# Side-chain changes in a helical minibinder for a Rieske domain-containing protein

A surface that mixes aromatic rings with charged and polar groups poses an awkward chemical problem: a binder must cover the rings without depriving their neighbours of water or hydrogen-bonding partners. Such a site, formed by strands and loops of a Rieske domain-containing protein from Bacteroidota, was the target of a 72-residue minibinder. All structures and outcomes here were predicted rather than measured, and may not reflect real binding.

Target sequence, possibly one domain of the protein: MKKLSFFLFLFFSFFSCSKDENETIPYVYVNFSIQPNSTLYQKLNTVGGWEYLTGGYNGIVVYRQSQDEFVAFDRACPYDYKNSCRIVVESSFTTTIDSCCGSRFLLNDGSPFKGPASVSLKKYKTYYDGSSLHISN

Starting binder: SQAIKEEIARTFIRALMRIMKKQRKSVRRELERLSGSVSEEEAEEIMRMVMKIQRKIMEKAIDVLEKILEQQ

The binder met the site with two helices. Each round altered the current lead, initially the starting binder, and was judged against it. All changes refer to binder residues.

## Round 1: p.Glu6His/p.Arg10Trp

Should p.Glu6His/p.Arg10Trp be made, the model predicted, recognition of the target would deteriorate. In helix 1, Glu6 had grazed target Ser92, while Arg10 had lain against target Gly48, Phe93 and Thr94. The variant could not be placed reliably. A rigid indole may have fitted less well than flexible arginine, but the two changes could not be separated.

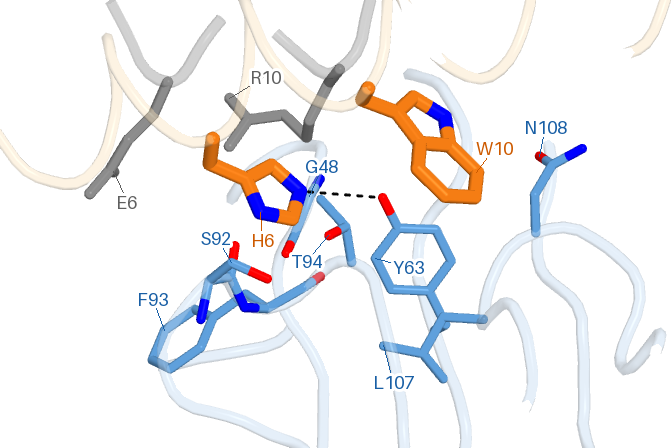
The p.Glu6His/p.Arg10Trp changes near target Gly48, Ser92, Phe93 and Thr94, with old side chains gray, new ones orange and target residues blue. Only one of the repeated predictions is pictured each time, with dashes for its possible hydrogen bonds; the discussion ignores those that don't recur across predictions.

## Round 2: p.Glu66Trp

Predicted binding under p.Glu66Trp was impaired. Glu66, in helix 2, had touched target Phe93 and formed a salt bridge with target Arg104, although it lay near the like-charged target Glu90. With tryptophan, the pose was uncertain. Losing the salt bridge and adding bulk perhaps outweighed any relief from repulsion.

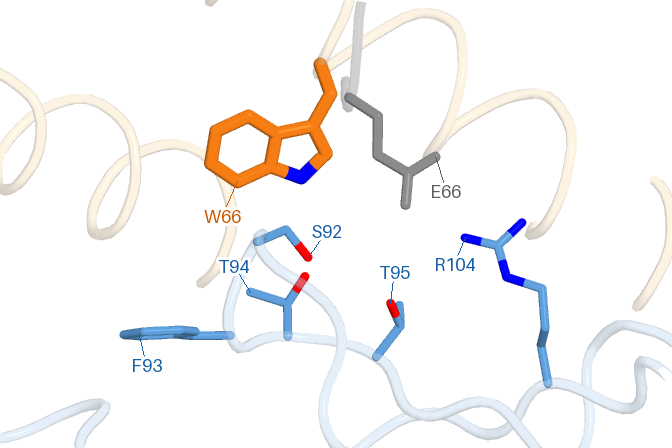
The p.Glu66Trp change beside target Phe93 and Arg104.

## Round 3: p.Arg14Gln/p.Arg55Ile

Given p.Arg14Gln/p.Arg55Ile, the variant was expected to fall short of the current lead. Arg14, in helix 1, had hydrogen-bonded to the backbone of target Gln65, and Arg55, in helix 2, had rested on target Pro112 and Phe113. Both replacements were shorter and uncharged, but no dependable complex emerged to show which mattered.

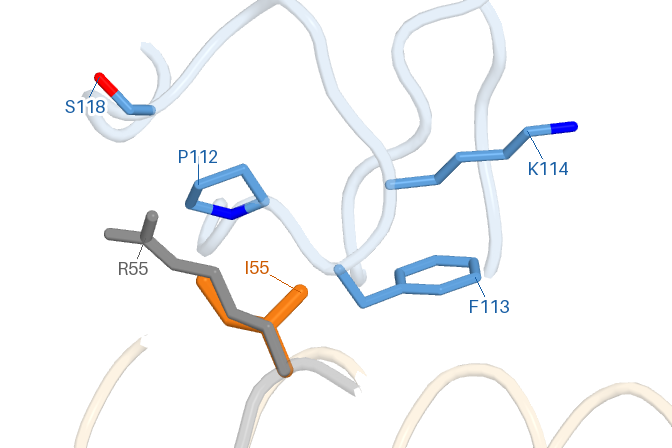
The p.Arg55Ile change, laid onto the earlier pose, near target Pro112 and Phe113.

## Round 4: p.Arg10Ala

Were p.Arg10Ala made, recognition was predicted to weaken. The resulting pose was unreliable, but a methyl group could hardly have covered the surface that arginine spanned across target Gly48, Phe93 and Thr94. This single change suggested that the long side chain contributed.

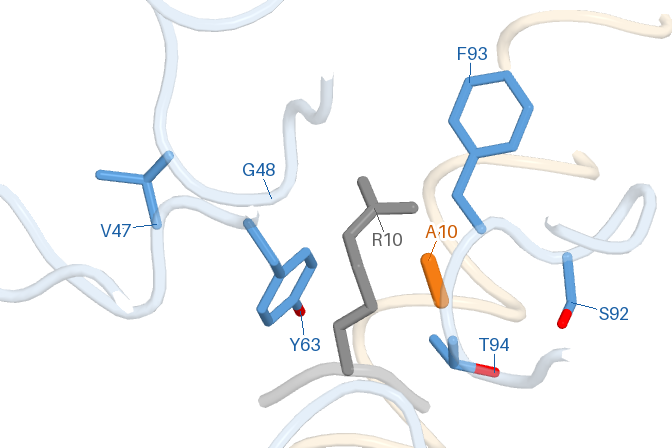
The p.Arg10Ala change facing target Gly48, Phe93 and Thr94.

## Round 5: p.Arg10Ile

Modelled binding under p.Arg10Ile was also impaired, and the binder found no well-defined placement. Isoleucine offered more nonpolar surface to the same patch than alanine had, yet did not substitute for arginine. The position probably needed reach, a charged tip, or both.

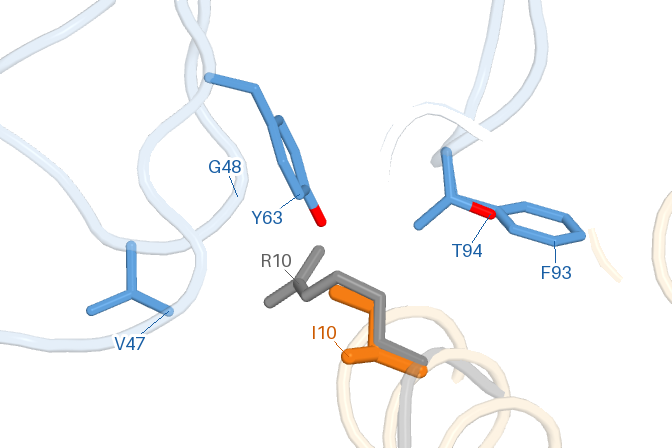
The p.Arg10Ile change, laid onto the earlier pose, near target Gly48, Phe93 and Thr94.

## Round 6: p.Glu6Leu/p.Glu66Phe

Given p.Glu6Leu/p.Glu66Phe, the variant was expected to bind less well than the current lead. Two carboxylates, one skirting target Ser92 and one paired with target Arg104, became hydrophobic groups whose contacts could not be established. The result was consistent with a useful salt bridge at position 66, although leucine may have shared the cost.

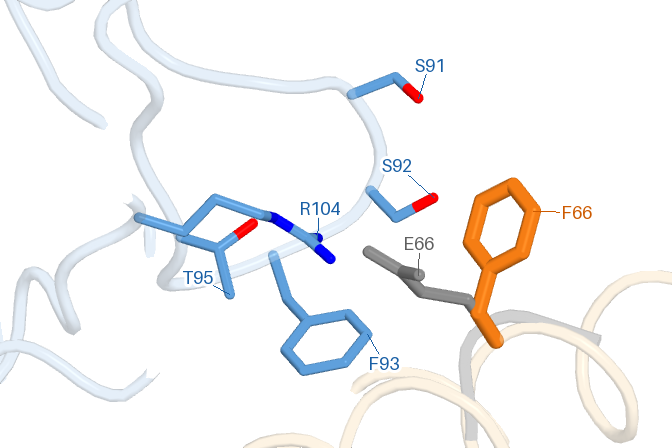
The p.Glu66Phe change, laid onto the earlier pose, beside target Phe93 and Arg104.

## Round 7: p.Arg55Lys

Should p.Arg55Lys be introduced, the prediction ran, recognition would deteriorate. Lysine kept the positive charge, yet the complex was poorly defined. By inference, arginine's flat guanidinium group or extra length suited target Pro112 and Phe113 in a way that charge alone could not.

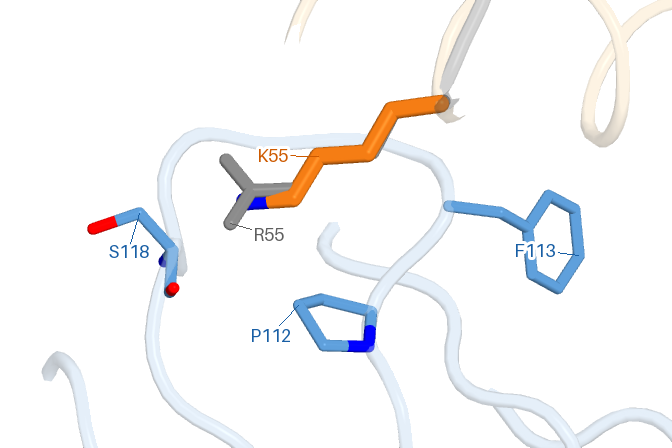
The p.Arg55Lys change, laid onto the earlier pose, near target Pro112, Phe113 and Ser118.

## Round 8: p.Ile13Thr/p.Glu59Trp

Computed binding under p.Ile13Thr/p.Glu59Trp was impaired. Ile13, in helix 1, had contacted target Phe93, and Glu59, in helix 2, had lain along target Phe113 and Lys114. Threonine reduced the nonpolar surface, while tryptophan put bulk in place of an acid near a lysine. Either could have been responsible, and the pose was too uncertain to tell.

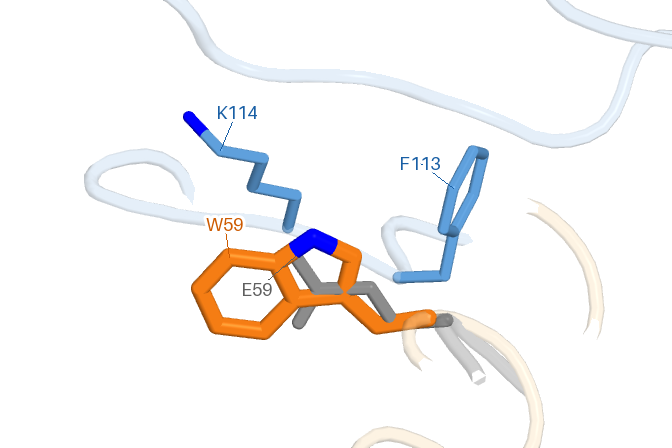
The p.Glu59Trp change beside target Phe113 and Lys114.

## Round 9: p.Arg14Gly

Given p.Arg14Gly, the variant was expected roughly to equal the current lead, although it lacked a trustworthy pose. Glycine could not supply arginine's side-chain hydrogen bond to the backbone of target Gln65, so that bond appeared to count for little. This tentatively pointed to position 55 as the source of the loss in round 3. The change was not retained.

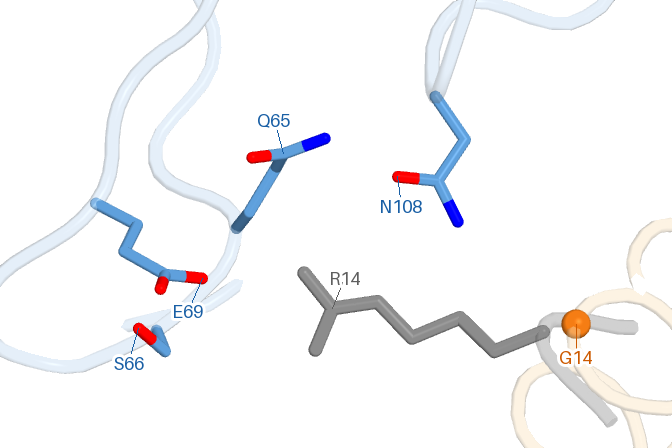
The p.Arg14Gly change near target Gln65 and Asn108.

## Round 10: p.Met58Tyr/p.Leu69Met

Were p.Met58Tyr/p.Leu69Met made, recognition was predicted to decline. In helix 2, Met58 had fitted against target Leu106 and Phe113, and Leu69 against target Phe93. A stiff, polar-tipped ring may have suited the first patch less than pliable methionine, but the changes came together and gave no credible arrangement to inspect. The starting binder remained the current lead.

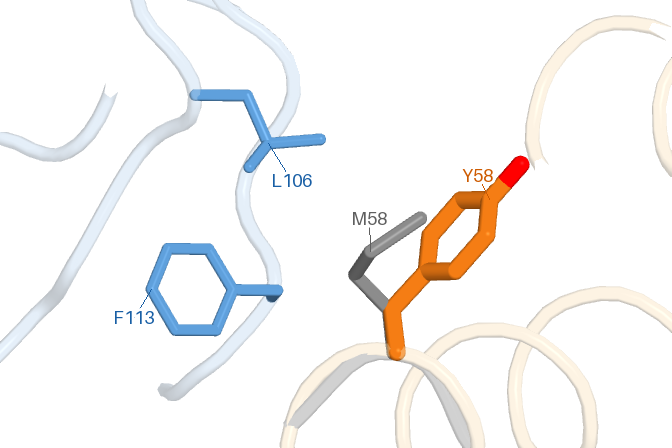
The p.Met58Tyr change, laid onto the earlier pose, against target Leu106 and Phe113.

## Round 11: p.Arg28Lys/p.Glu40Ser

Predicted binding under p.Arg28Lys/p.Glu40Ser was improved. Neither position 28, in helix 1, nor position 40, in helix 2, touched the target consistently before or afterwards, so the contacts did not explain the gain. An indirect effect on the helices was conceivable, but neither change could be credited alone. Both were carried forward in the new lead.

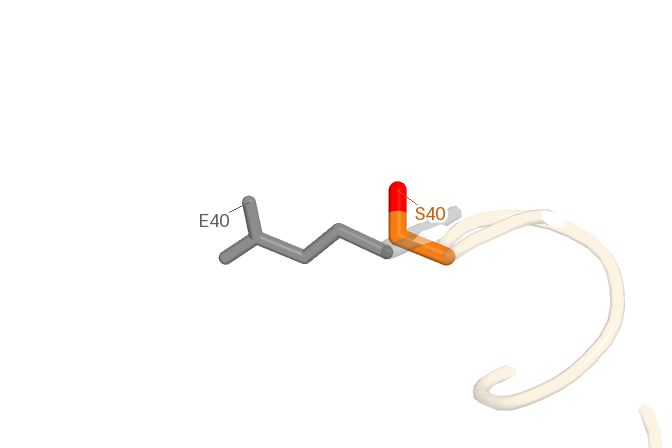
The p.Glu40Ser change, with no target residue close enough to be drawn.

## Round 12: p.Met17Asn/p.Arg48Ile

Given p.Met17Asn/p.Arg48Ile, the variant was expected to fall short of the current lead. Met17, in helix 1, had covered target Leu106, Asn108 and Asp109, whereas Arg48, in helix 2, had no persistent partner on the target. Short, polar asparagine was the likelier cause, although it was not tested alone and the variant's placement was doubtful.

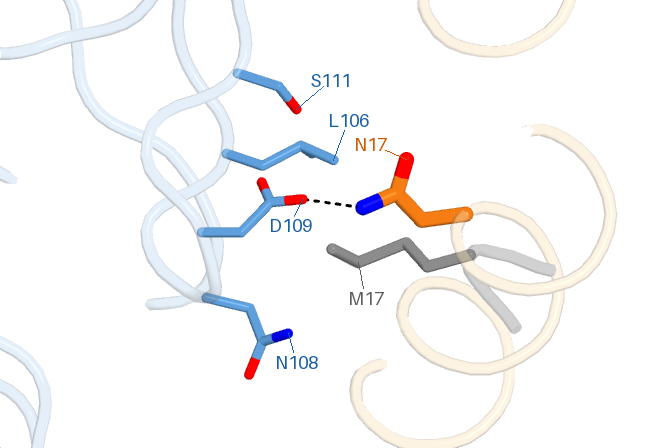
The p.Met17Asn change near target Leu106, Asn108 and Asp109.

## Round 13: p.Arg10Gln/p.Glu59Asp

Should p.Arg10Gln/p.Glu59Asp be made, the model predicted, recognition would deteriorate sharply. In the current lead, Arg10 only brushed target Val47, Gly48, Tyr63 and Thr94, while Glu59 still lay on target Phe113 and Lys114. Both side chains were shortened, and position 10 also lost its charge. Reduced reach on both helices was a plausible reason, but no settled pose was available to apportion the large loss.

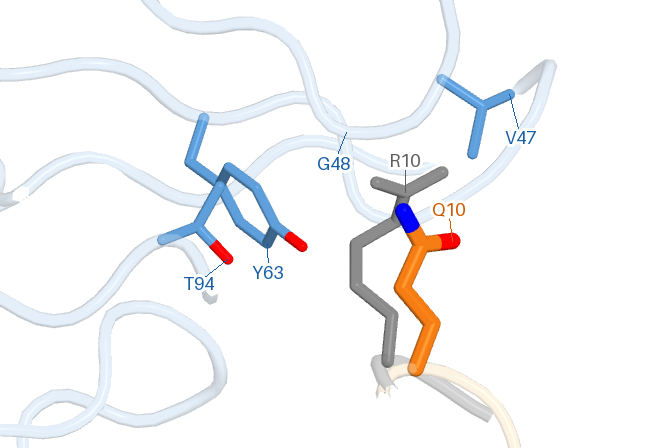
The p.Arg10Gln change, laid onto the earlier pose, near target Val47, Gly48, Tyr63 and Thr94.

## Round 14: p.Glu44Trp

Modelled binding under p.Glu44Trp was essentially preserved. Position 44, in helix 2, made no lasting contact with the target as either residue, so the large ring presumably had nothing to engage. The current lead was kept.

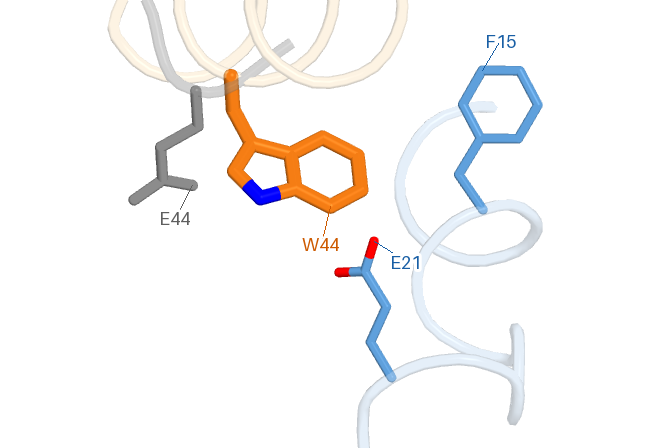
The p.Glu44Trp change, shown with target Phe15 and Glu21.

## Round 15: p.Glu6Arg

Given p.Glu6Arg, the variant was expected to surpass the current lead by a wide margin. Where glutamate had only grazed target Ser92, arginine hydrogen-bonded to the backbone of target Ser91 and lay across target Ser92 and Phe93. Its length and hydrogen-bond donors probably let it grip this loop, and the charge reversal may have helped near target Glu90.

The surrounding interface shifted too. Binder Ile13 gained contact with target Thr94 and binder Arg14 regained its bond to the backbone of target Gln65, while binder Ala9, Leu65 and Glu66 ceased to rest on target Phe93. The change was carried forward.

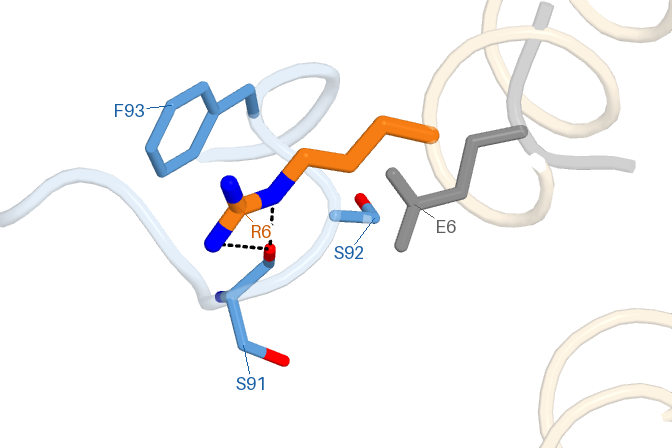
The p.Glu6Arg change beside target Ser91, Ser92 and Phe93.

## Round 16: p.Arg14Leu

Were p.Arg14Leu made, recognition was predicted to continue much as before. Arg14 had hydrogen-bonded to target Asn108 and the backbone of target Gln65, whereas leucine merely skimmed Asn108. As with glycine, the position appeared tolerant despite the lost bonds. The current lead kept its arginine.

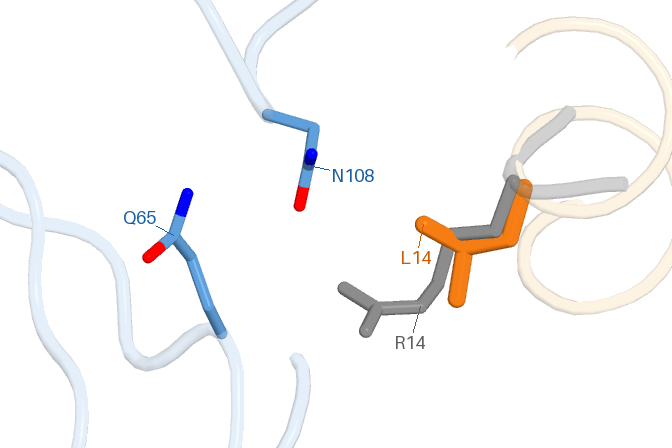
The p.Arg14Leu change near target Gln65 and Asn108.

## The resulting design and the preferences of the site

The best design, from round 15, carried p.Glu6Arg/p.Arg28Lys/p.Glu40Ser. It was predicted to bind far better than the starting binder, and its interface was modelled with confidence.

Final binder: SQAIKREIARTFIRALMRIMKKQRKSVKRELERLSGSVSSEEAEEIMRMVMKIQRKIMEKAIDVLEKILEQQ

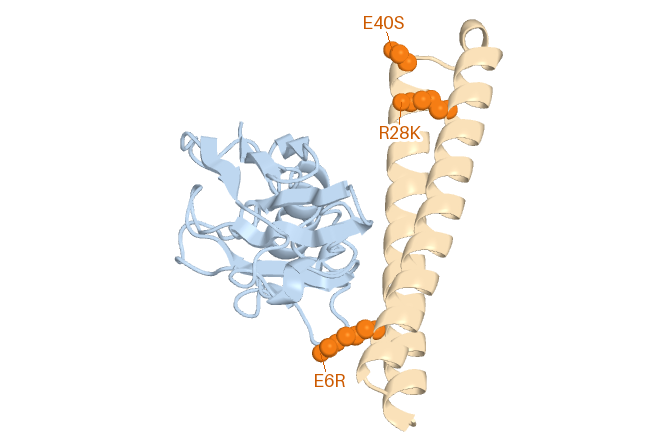
The whole final complex, with the target pale blue, the binder pale orange and the side chains changed from the start as orange spheres.

On helix 1, the predictions favored arginine at position 6, to reach the target's Ser91–Phe93 loop, and at position 10, which in the final complex hydrogen-bonded to the backbone of target Gln65. Ile13 and Met17 supplied nonpolar contact with target Thr94 and the Leu106 region, respectively. Position 14 tolerated the loss of its hydrogen bonds.

On helix 2, they favored arginine over lysine at position 55, against target Pro112 and Phe113, and glutamate over tryptophan at position 66, opposite target Arg104. Binder Met58, Glu59 and Ile62 completed the cover of target Phe113. Support for the residues at positions 13, 17, 58 and 59 came only from paired changes, and position 62 was never varied.

Overall, the predictions favored long, flexible side chains that could lie across the target's exposed rings, with polar tips where a backbone group or opposite charge was within reach. They argued against shortening these side chains, except at position 14, and against replacing them with bulky aromatics at the interface.